# Nanobody design against an archease domain-containing protein from Deferribacter

Target, the Deferribacter archease domain-containing protein: MEKKFEIVDTTADVGLKVYGKDREEFIKNLLESFYYLCFDKKIENIEDIADKKGYLIEDFDVFVYELLKDLIFYLYAKRVIFRLVELVNSKAVFSLFKSNEDIEIEIKAITKHNFYVLEKDNLIEGNFIFDV

Starting nanobody, numbered sequentially rather than by an antibody scheme: QVQLQESGGGLVQAGGSLRLSCVASGRGANINVAVWFRQAPGKERKFVAAIYRDRTDYAESVKGRFTISRDNAKNTVHLQMNSLKPEDTAVYYCHSYNLREKEHYWGKGTQVTVSS

Modelled complex:
Amino acid sequence: MEKKFEIVDTTADVGLKVYGKDREEFIKNLLESFYYLCFDKKIENIEDIADKKGYLIEDFDVFVYELLKDLIFYLYAKRVIFRLVELVNSKAVFSLFKSNEDIEIEIKAITKHNFYVLEKDNLIEGNFIFDV
Amino acid sequence: QVQLQESGGGLVQAGGSLRLSCVASGRGANINVAVWFRQAPGKERKFVAAIYRDRTDYAESVKGRFTISRDNAKNTVHLQMNSLKPEDTAVYYCHSYNLREKEHYWGKGTQVTVSS
């Protein structure tokens, strides 16, 4: 079975490697892995704040980089988490939720170091290194 | 224990300006992430502005009028409020979350009253 993601710890950084069979699955696995990293568990107690955020996707790797920047800011500044609603015609729409669960790790930034999103046939693989 | 103290509130005429400050103090005080909320009488506490590292965000109702900033040397966050409207009347609260201690810190609030 296909692996969703891997967490790679170092002394100064933390990394994620994320997989998906298509863009929709990849984005879902990306969100799951990012929040699992931040909360050190699967988050469950969330409150819908009846708000949404949309992205127009031109280059997928650029979109992913921008999404990760927003995930960091929304989580740490506003305690808001994202869930994918739909991905249609190069537009991604996310619902926003409030979380009151304890955050275990502060992720300060997504870096450009070894950043990639590779799309091949039926596999998308992303590699992400965060400052912590 | 970290303590947050707001200041700079008061009475001002519509169109006027105020600058709020939130000072973090106490052992290990650090104001890396800060959020301003406001609460009008009988209403829920509502988001106003946030700052985290090099990014800021604002409630739509205050964009272009309010500016949040941070002075790391003084462990202080400011909210510059320009072009004030009667609808901005509220108690303004500073909030910060300390990840290491897993604690939320709130100030006691500062009253802002905008007269027409």
């Amino acid at each position: 079975m296909e692996k969703k993601f891997e967490i790679v710890d170092t002394t100064a950084d933390v990394g994620l490697k994320v997989y998906g069979k298509d863009r929709e699955e990849f984005i879902k696995n990306l969100l799951e892995s990012f929040y699992y990293l931040c909360f050190d568990k699967k988050i469950e107690n969330i409150e819908d704040i009846a708000d949404k955020k949309g992205y127009l996707i031109e280059d997928f790797d650029v979109f992913v980089y921008e999404l990760l920047k927003d995930l960091i800011f929304y989580l740490y500044a506003k305690r808001v988490i994202f869930r994918l609603v739909e991905l249609v015609n190069s537009k991604a729409v996310f619902s926003l939720f409030k979380s009151n669960e304890d955050i275990e790790i502060e992720i300060k930034a997504i870096t450009k170091h070894n950043f990639y999103v590779l799309e091949k046939d039926n596999l998308i693989e992303g590699n992400f290194i965060f400052d912590v | 224990q970290v303590q947050l103290q707001e200041s700079g509130g008061g009475l001002v005429q519509a169109g006027g300006s105020l600058r709020l400050s939130c000072v973090a103090s106490g052992r290990g005080a650090n104001i890396n992430v800060a959020v301003w909320f406001r609460q009008a009488p009988g209403k829920e506490r509502k988001f106003v502005a946030a700052i985290y590292r090099d990014r800021t965000d604002y409630a739509e109702s205050v964009k272009g009028r309010f500016t949040i900033s941070r002075d790391n040397a003084k462990n202080t966050v400011h909210l510059q409020m320009n072009s004030l409207k009667p609808e901005d009347t509220a108690v303004y609260y500073c909030h910060s979350y300390n990840l290491r201690e897993k604690e939320h810190y709130w100030g006691k609030g500062t009253q802002v009253t905008v007269s027409s």

All structures and binding effects described here were computed, not measured.

Variant 1. The binder received leucine in place of Arg53 in CDR2 and valine in place of Leu99 in CDR3. Arg53 had rested against the target's Lys108, and Leu99 against its Tyr76, Ile103 and Glu106. Together the mutations likely favored complex formation, and this variant became the parent. Both new residues kept those packing partners. Removing a positive charge beside Lys108 plausibly relieved repulsion, though neither mutation was tested alone.

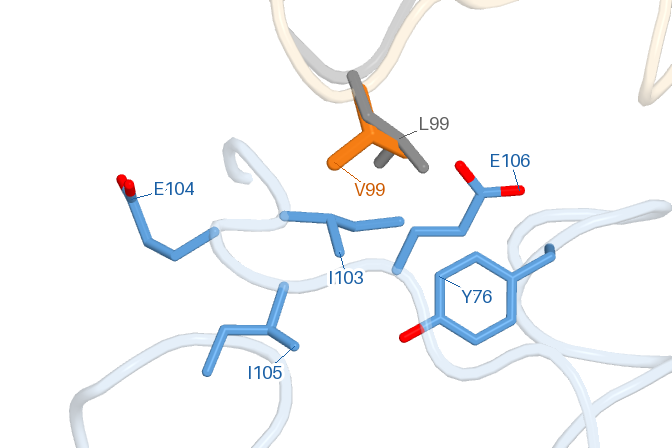
Valine (orange) in place of Leu99 (gray), with target residues Tyr76 and Ile103 through Glu106 in blue. Dashes in these pictures mark polar contacts in a single prediction; the text follows the consensus of the predictions, so the two can differ.

Variant 2. Histidine went in place of Arg55, a CDR2 residue that had formed a salt bridge with the target's Asp70, hydrogen-bonded to its Lys69 backbone and lain against its Phe73. In the prediction, this rendered the binder far less sticky toward the target, and the parent was kept. No reliable binding arrangement emerged. Histidine, shorter and mostly uncharged, probably could not reproduce arginine's contacts.

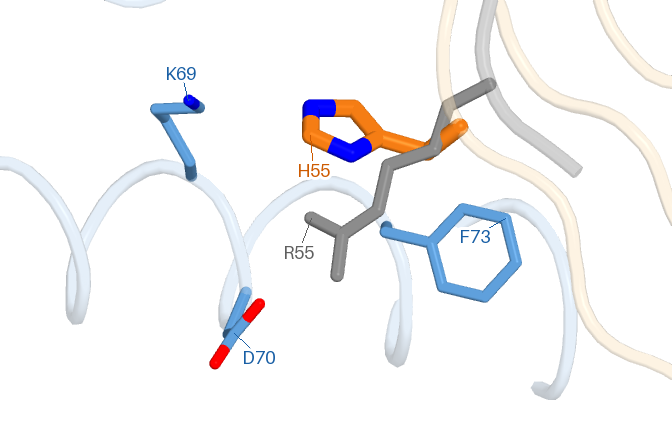
Histidine in place of Arg55, with target Lys69, Asp70 and Phe73.

Variant 3. Aspartate was put in place of His104 in CDR3, which in the parent only grazed the target's Arg79. Predicted binding was sharply up against the parent, and the mutation was carried forward. Asp104 formed a salt bridge with Arg79, the likeliest source of the gain. Elsewhere, binder Asn32 gained a hydrogen bond to target Glu106, and binder Tyr52 added packing against target Ile72 and Lys108.

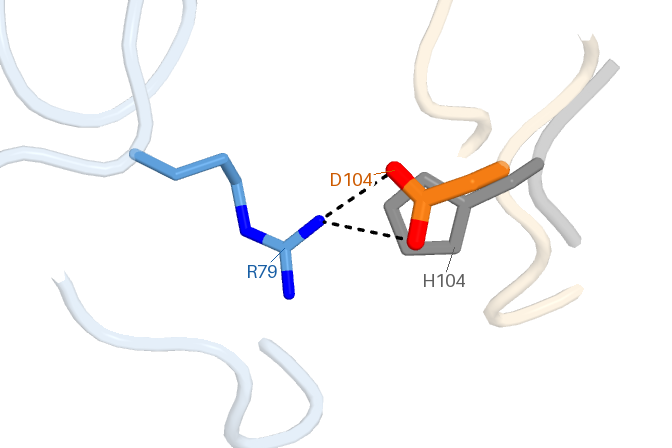
Aspartate in place of His104, with target Arg79.

Variant 4. Glycine went in place of Thr56 in CDR2, which had made only glancing contact with the target's Phe73. With glycine in the binder, predicted affinity rose, making this the new parent. Gly56 was equally peripheral. Binder Tyr52 traded contact with target Lys108 for Ala77, and binder Arg55 lost its hydrogen bond to the target's Lys69 backbone. These contacts did not explain the gain, though glycine may have eased the loop's conformation.

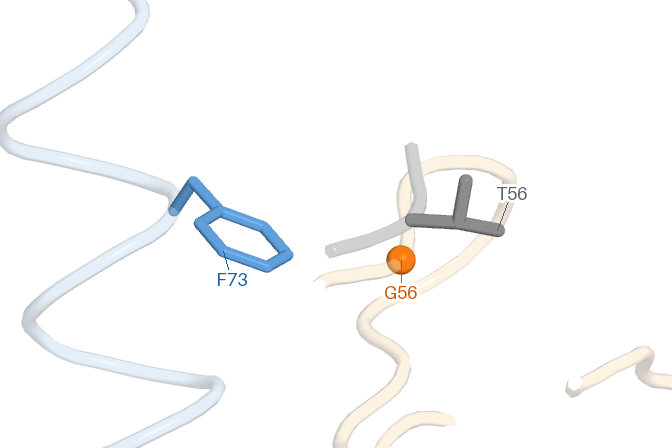
Glycine in place of Thr56, with target Phe73.

Variant 5. Alanine in place of Val33 in CDR1 was combined with threonine back in place of Gly56. Val33 had leaned on the target's Ala77, while Gly56 skimmed its Phe73. Assessed against the target, the variant showed essentially no change in predicted affinity and was not adopted. Ala33 lightly brushed target Tyr76 and Ala77, and Thr56 remained marginal. Binder Arg55 regained its bond to target Lys69, while binder Val99 lost contact with target Ile105. The two mutations may have offset each other.

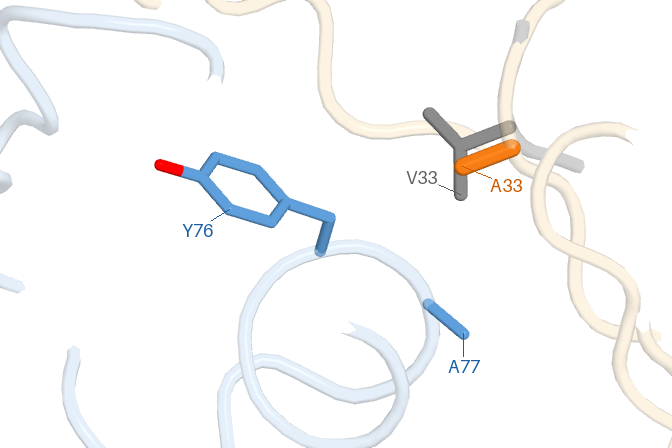
Alanine in place of Val33, with target Tyr76 and Ala77.

Variant 6. Phenylalanine was tried in place of Tyr97 in CDR3, which had packed against the target's Arg79 and Ile103 and hydrogen-bonded to the Ile103 backbone. The binder bearing it was predicted to underperform the parent and was dropped. Phe97 kept only the Arg79 contact. Because the residues differ by one hydroxyl, that group probably anchored the ring against Ile103.

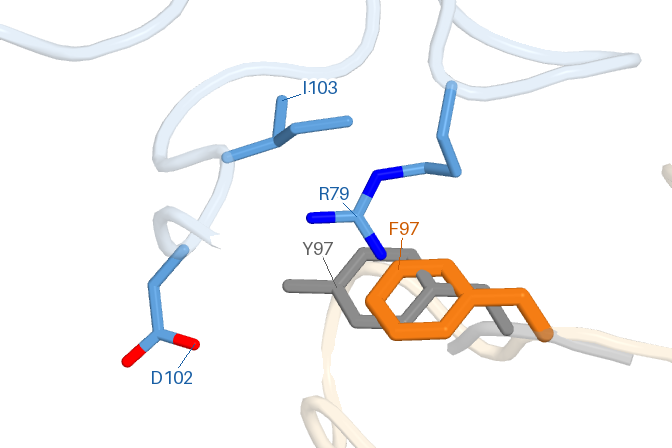
Phenylalanine in place of Tyr97, with target Arg79, Asp102 and Ile103.

Variant 7. Proline went in place of Arg55, which still paired with the target's Asp70 and lay against its Phe73. The mutation likely disfavored complex formation by a wide margin, so the parent stood. The binder could not be placed on the target with confidence. Proline offered neither charge nor reach, and its rigid backbone may also have distorted CDR2.

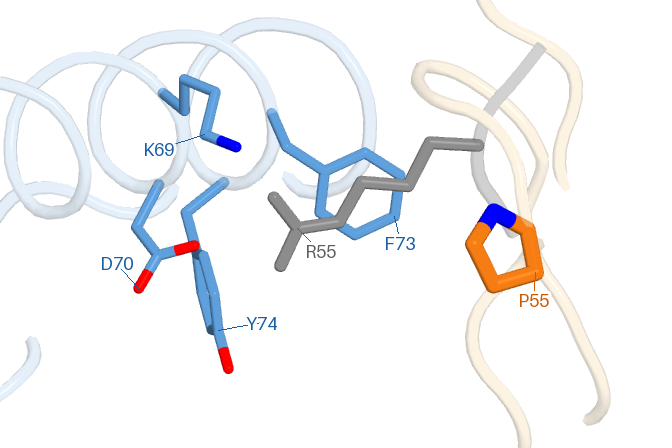
Proline in place of Arg55, overlaid on the parent's pose, with target Lys69, Asp70, Phe73 and Tyr74.

Variant 8. Proline was put in place of Val99, which had nestled among the target's Tyr76, Ile103, Ile105 and Glu106. As modelled, this made the binder less sticky toward the target, and it was not kept. Pro99 retained only faint contact with Ile103 and Glu106, although binder Tyr52 regained target Lys108. Proline's ring apparently filled this largely hydrophobic patch less well than a branched side chain.

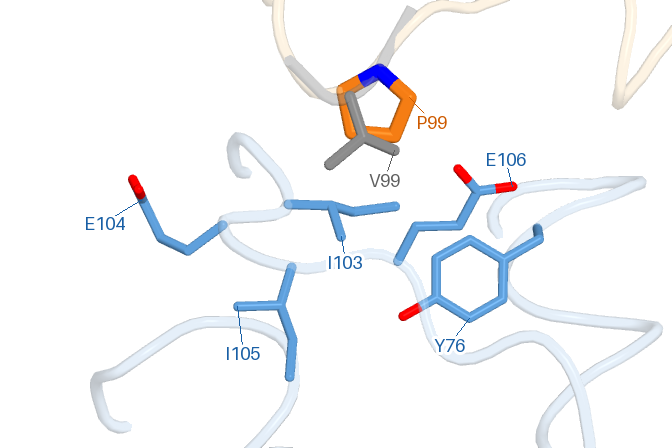
Proline in place of Val99, with target Tyr76 and Ile103 through Glu106.

Variant 9. Glutamate in place of Arg55 reversed the charge of the residue touching the target's Asp70 and Phe73. Computed binding was down against the parent, which was retained. Glu55 still lay on Phe73 but made no salt bridge. Binder Tyr97 also lost its hydrogen bond to target Ile103, and binder Val99 its contact with target Ile105. The missing salt bridge probably mattered, but the contacts left unclear why an acid cost less than histidine or proline.

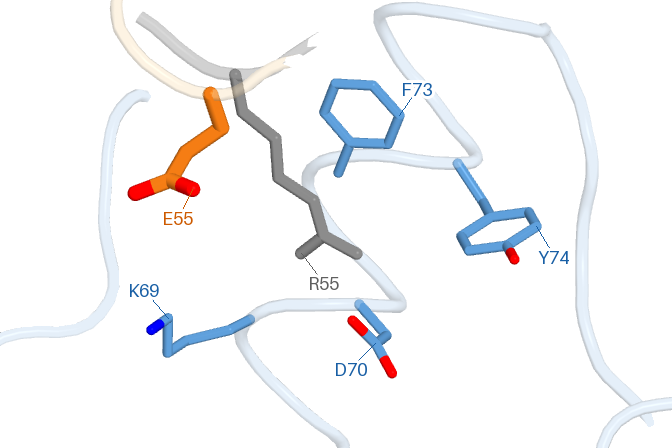
Glutamate in place of Arg55, with target Lys69, Asp70, Phe73 and Tyr74.

Variant 10. Tyrosine went in place of Asp57 in CDR2, which had touched the target's Phe73 and Lys78 and formed a salt bridge with the lysine. When tyrosine entered the binder, predicted affinity fell steeply, and the parent stayed. Tyr57 packed against both residues without the ionic pairing, suggesting that aromatic bulk could not substitute for a negative charge here.

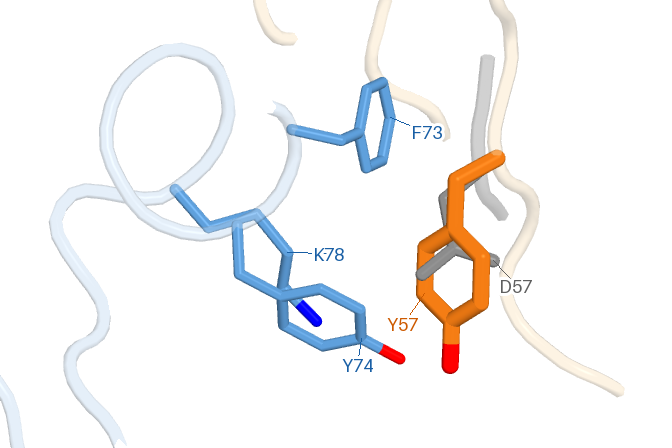
Tyrosine in place of Asp57, with target Phe73, Tyr74 and Lys78.

Variant 11. Leucine was tried in place of Tyr97, whose side chain had spanned the target's Arg79 and Ile103. Evaluated against the target, the variant showed a large loss in predicted affinity and was set aside. Leu97 touched only Arg79, and binder Val99 lost target Ile105. Since this cost more than phenylalanine, the flat aromatic ring probably contributed alongside the hydroxyl.

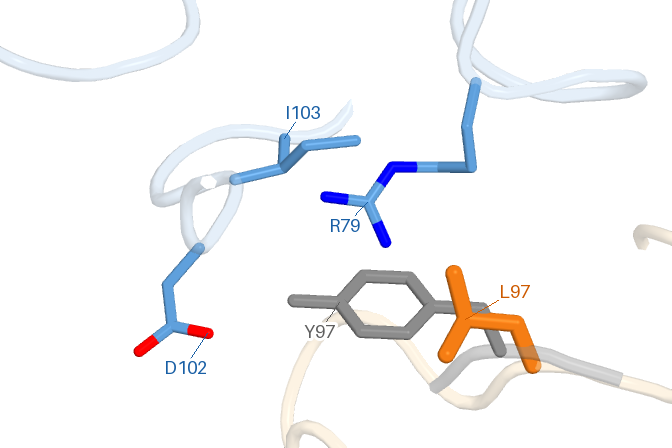
Leucine in place of Tyr97, with target Arg79, Asp102 and Ile103.

Variant 12. Glutamate went in place of Val99, the binder's contact with target Tyr76, Ile103, Ile105 and Glu106. The binder bearing it was predicted to fall far short of the parent and was discarded. Glu99 packed against Glu106 and hydrogen-bonded to its backbone, but brought two negative charges together and left the hydrophobic partners. Binder Tyr97 also lost its hold on target Ile103. Repulsion and lost packing probably outweighed the new bond.

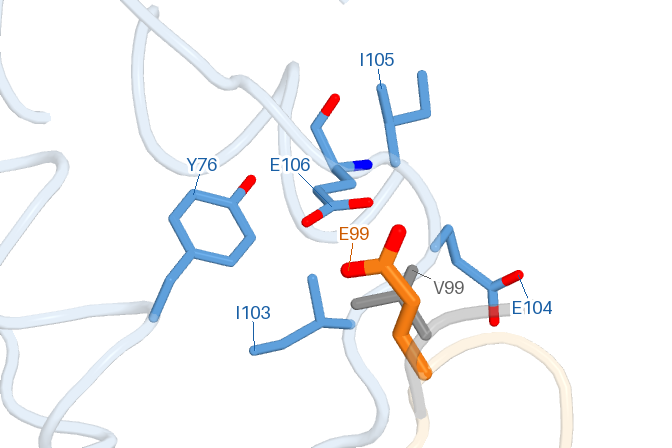
Glutamate in place of Val99, with target Tyr76 and Ile103 through Glu106.

Variant 13. Glutamine in place of Arg55 was paired with glutamate in place of Val99. The arginine had engaged the target's Asp70 and Phe73, and the valine its patch around Ile103. The pair likely disfavored complex formation strongly, leaving the parent unchanged. No dependable pose was found. Glu99 had already been very costly alone, so glutamine's share could not be separated.

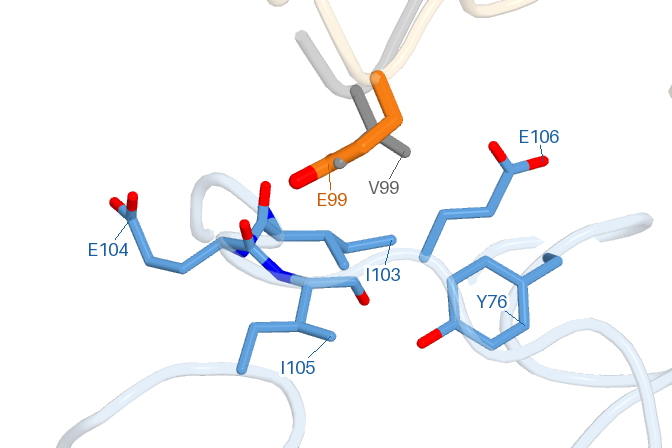
Glutamate in place of Val99 in the double mutant, with target Tyr76 and Ile103 through Glu106.

Variant 14. Serine was put in place of Val33, which had rested on the target's Ala77. In the model, this rendered the binder stickier toward the target, and the variant became the parent. Ser33 hydrogen-bonded to the backbone of target Tyr76. Binder Ala50 gained contact with target Lys78, while binder Val99 lost target Ile105. The small hydroxyl side chain probably satisfied a backbone group that valine could not.

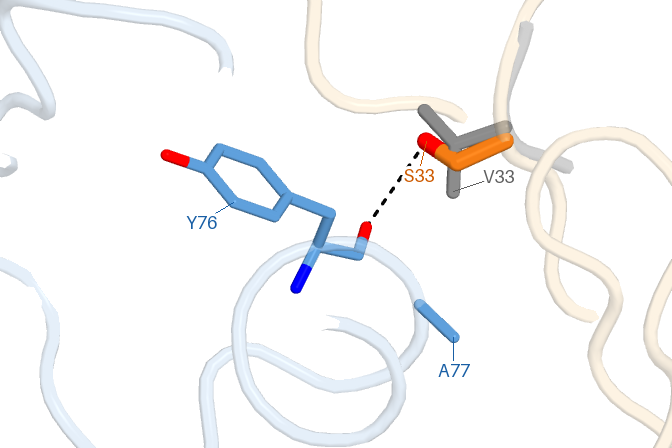
Serine in place of Val33, with target Tyr76 and Ala77.

Variant 15. Threonine went in place of Tyr97, which still contacted the target's Arg79 and bonded to its Ile103 backbone. Expected binding was far down against the parent, and the mutation was rejected. Thr97 scarcely reached Arg79, and binder Asp104 lost its salt bridge to that residue. A bulky side chain at position 97 may therefore have helped hold the arginine in place.

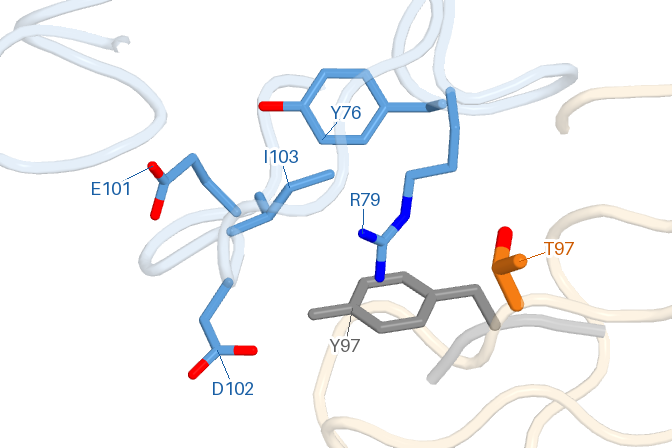
Threonine in place of Tyr97, with target Tyr76, Arg79 and Glu101 through Ile103.

Variant 16. Serine was tried in place of Tyr97, the partner of target Arg79 and Ile103. With serine in the binder, predicted affinity dropped sharply, and the parent was kept. Ser97 made no lasting target contact, and binder Asp104 again lost its salt bridge. Binder Lys102 left the target's Asp102 and Glu104 for its Asn100. Removing the ring seemed to unsettle neighboring CDR3 contacts.

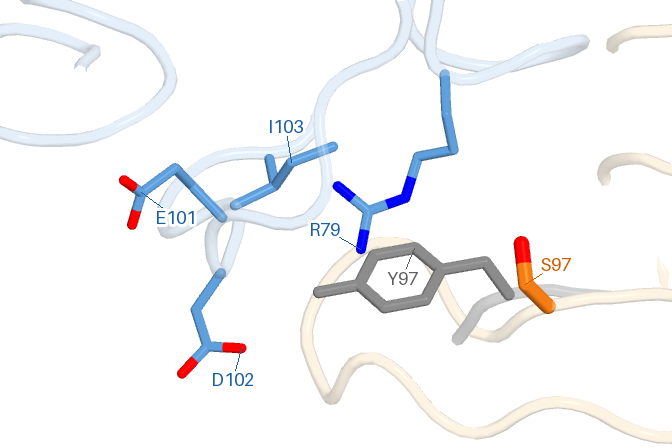
Serine in place of Tyr97, with target Arg79 and Glu101 through Ile103.

Variant 17. Alanine went in place of Arg100, a CDR3 residue with no persistent target contact. The binder bearing it was predicted to perform like the parent and was not carried forward. Ala100 also had no regular partner, suggesting that this side chain contributed little to the interface.

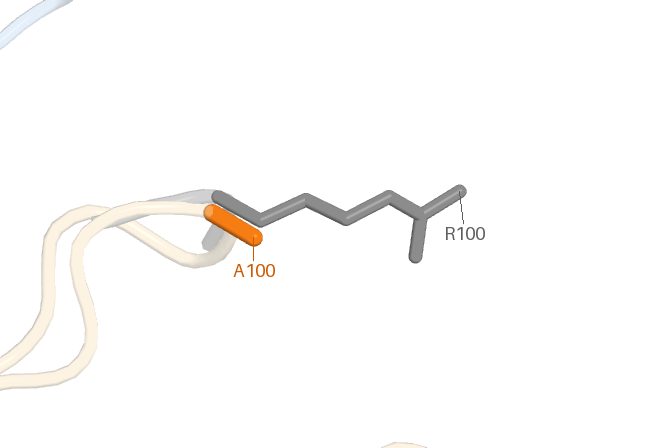
Alanine in place of Arg100, with no target residue near enough to draw.

Variant 18. Tyrosine was again put in place of Asp57, now in the parent carrying Ser33. The aspartate had touched target Phe73 and paired with target Lys78. The mutation likely disfavored complex formation heavily and was not retained. Tyr57 contacted only Phe73, and binder Phe47 and Ala50 also lost Lys78. The salt bridge may have positioned that lysine for its other contacts.

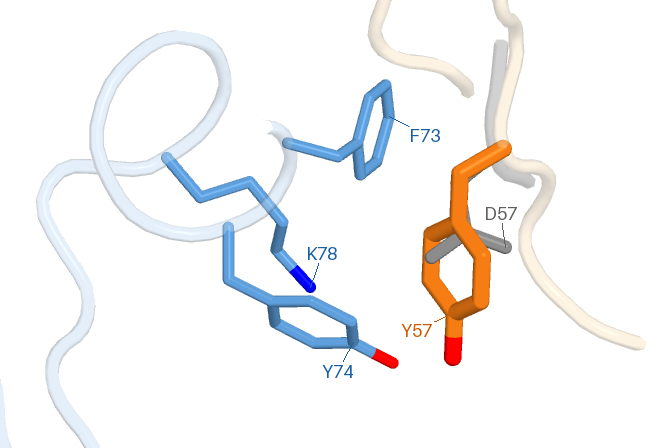
Tyrosine in place of Asp57, with target Phe73, Tyr74 and Lys78.

The best design overall was variant 14, carrying Ser33, Leu53, Gly56, Val99 and Asp104. It was predicted to bind far better than the starting nanobody, and its interface was modelled with confidence.

Final nanobody: QVQLQESGGGLVQAGGSLRLSCVASGRGANINSAVWFRQAPGKERKFVAAIYLDRGDYAESVKGRFTISRDNAKNTVHLQMNSLKPEDTAVYYCHSYNVREKEDYWGKGTQVTVSS

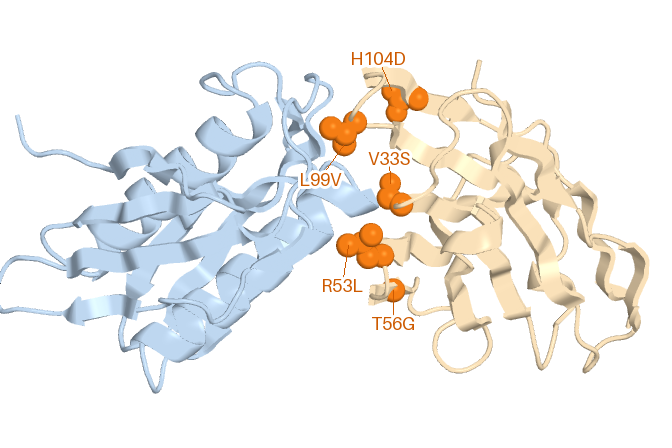
The final complex, with the target pale blue, the binder pale orange and side chains that differ from the start as orange spheres.

The predictions favored a binder that complemented the target's charges: Arg55 opposite target Asp70, Asp57 opposite target Lys78, and Asp104 opposite target Arg79. At binder position 97 they favored tyrosine over every replacement tried, apparently for both its ring and its hydroxyl. Position 99 suited a branched hydrophobic side chain against target Tyr76 and Ile103, and position 33 a small hydroxyl able to reach the Tyr76 backbone. Glycine was preferred at 56 for unclear reasons, while neutral Leu53 beside target Lys108 was supported only together with Val99. Binder Tyr52, packed against the target helix from Ile72 to Ala77, and binder Lys102, paired with target Glu104, also carried the modelled interface but were never varied.

The predictions argued against breaking the salt bridges at binder positions 55 and 57, shrinking Tyr97, or putting proline or glutamate at 55 or 99.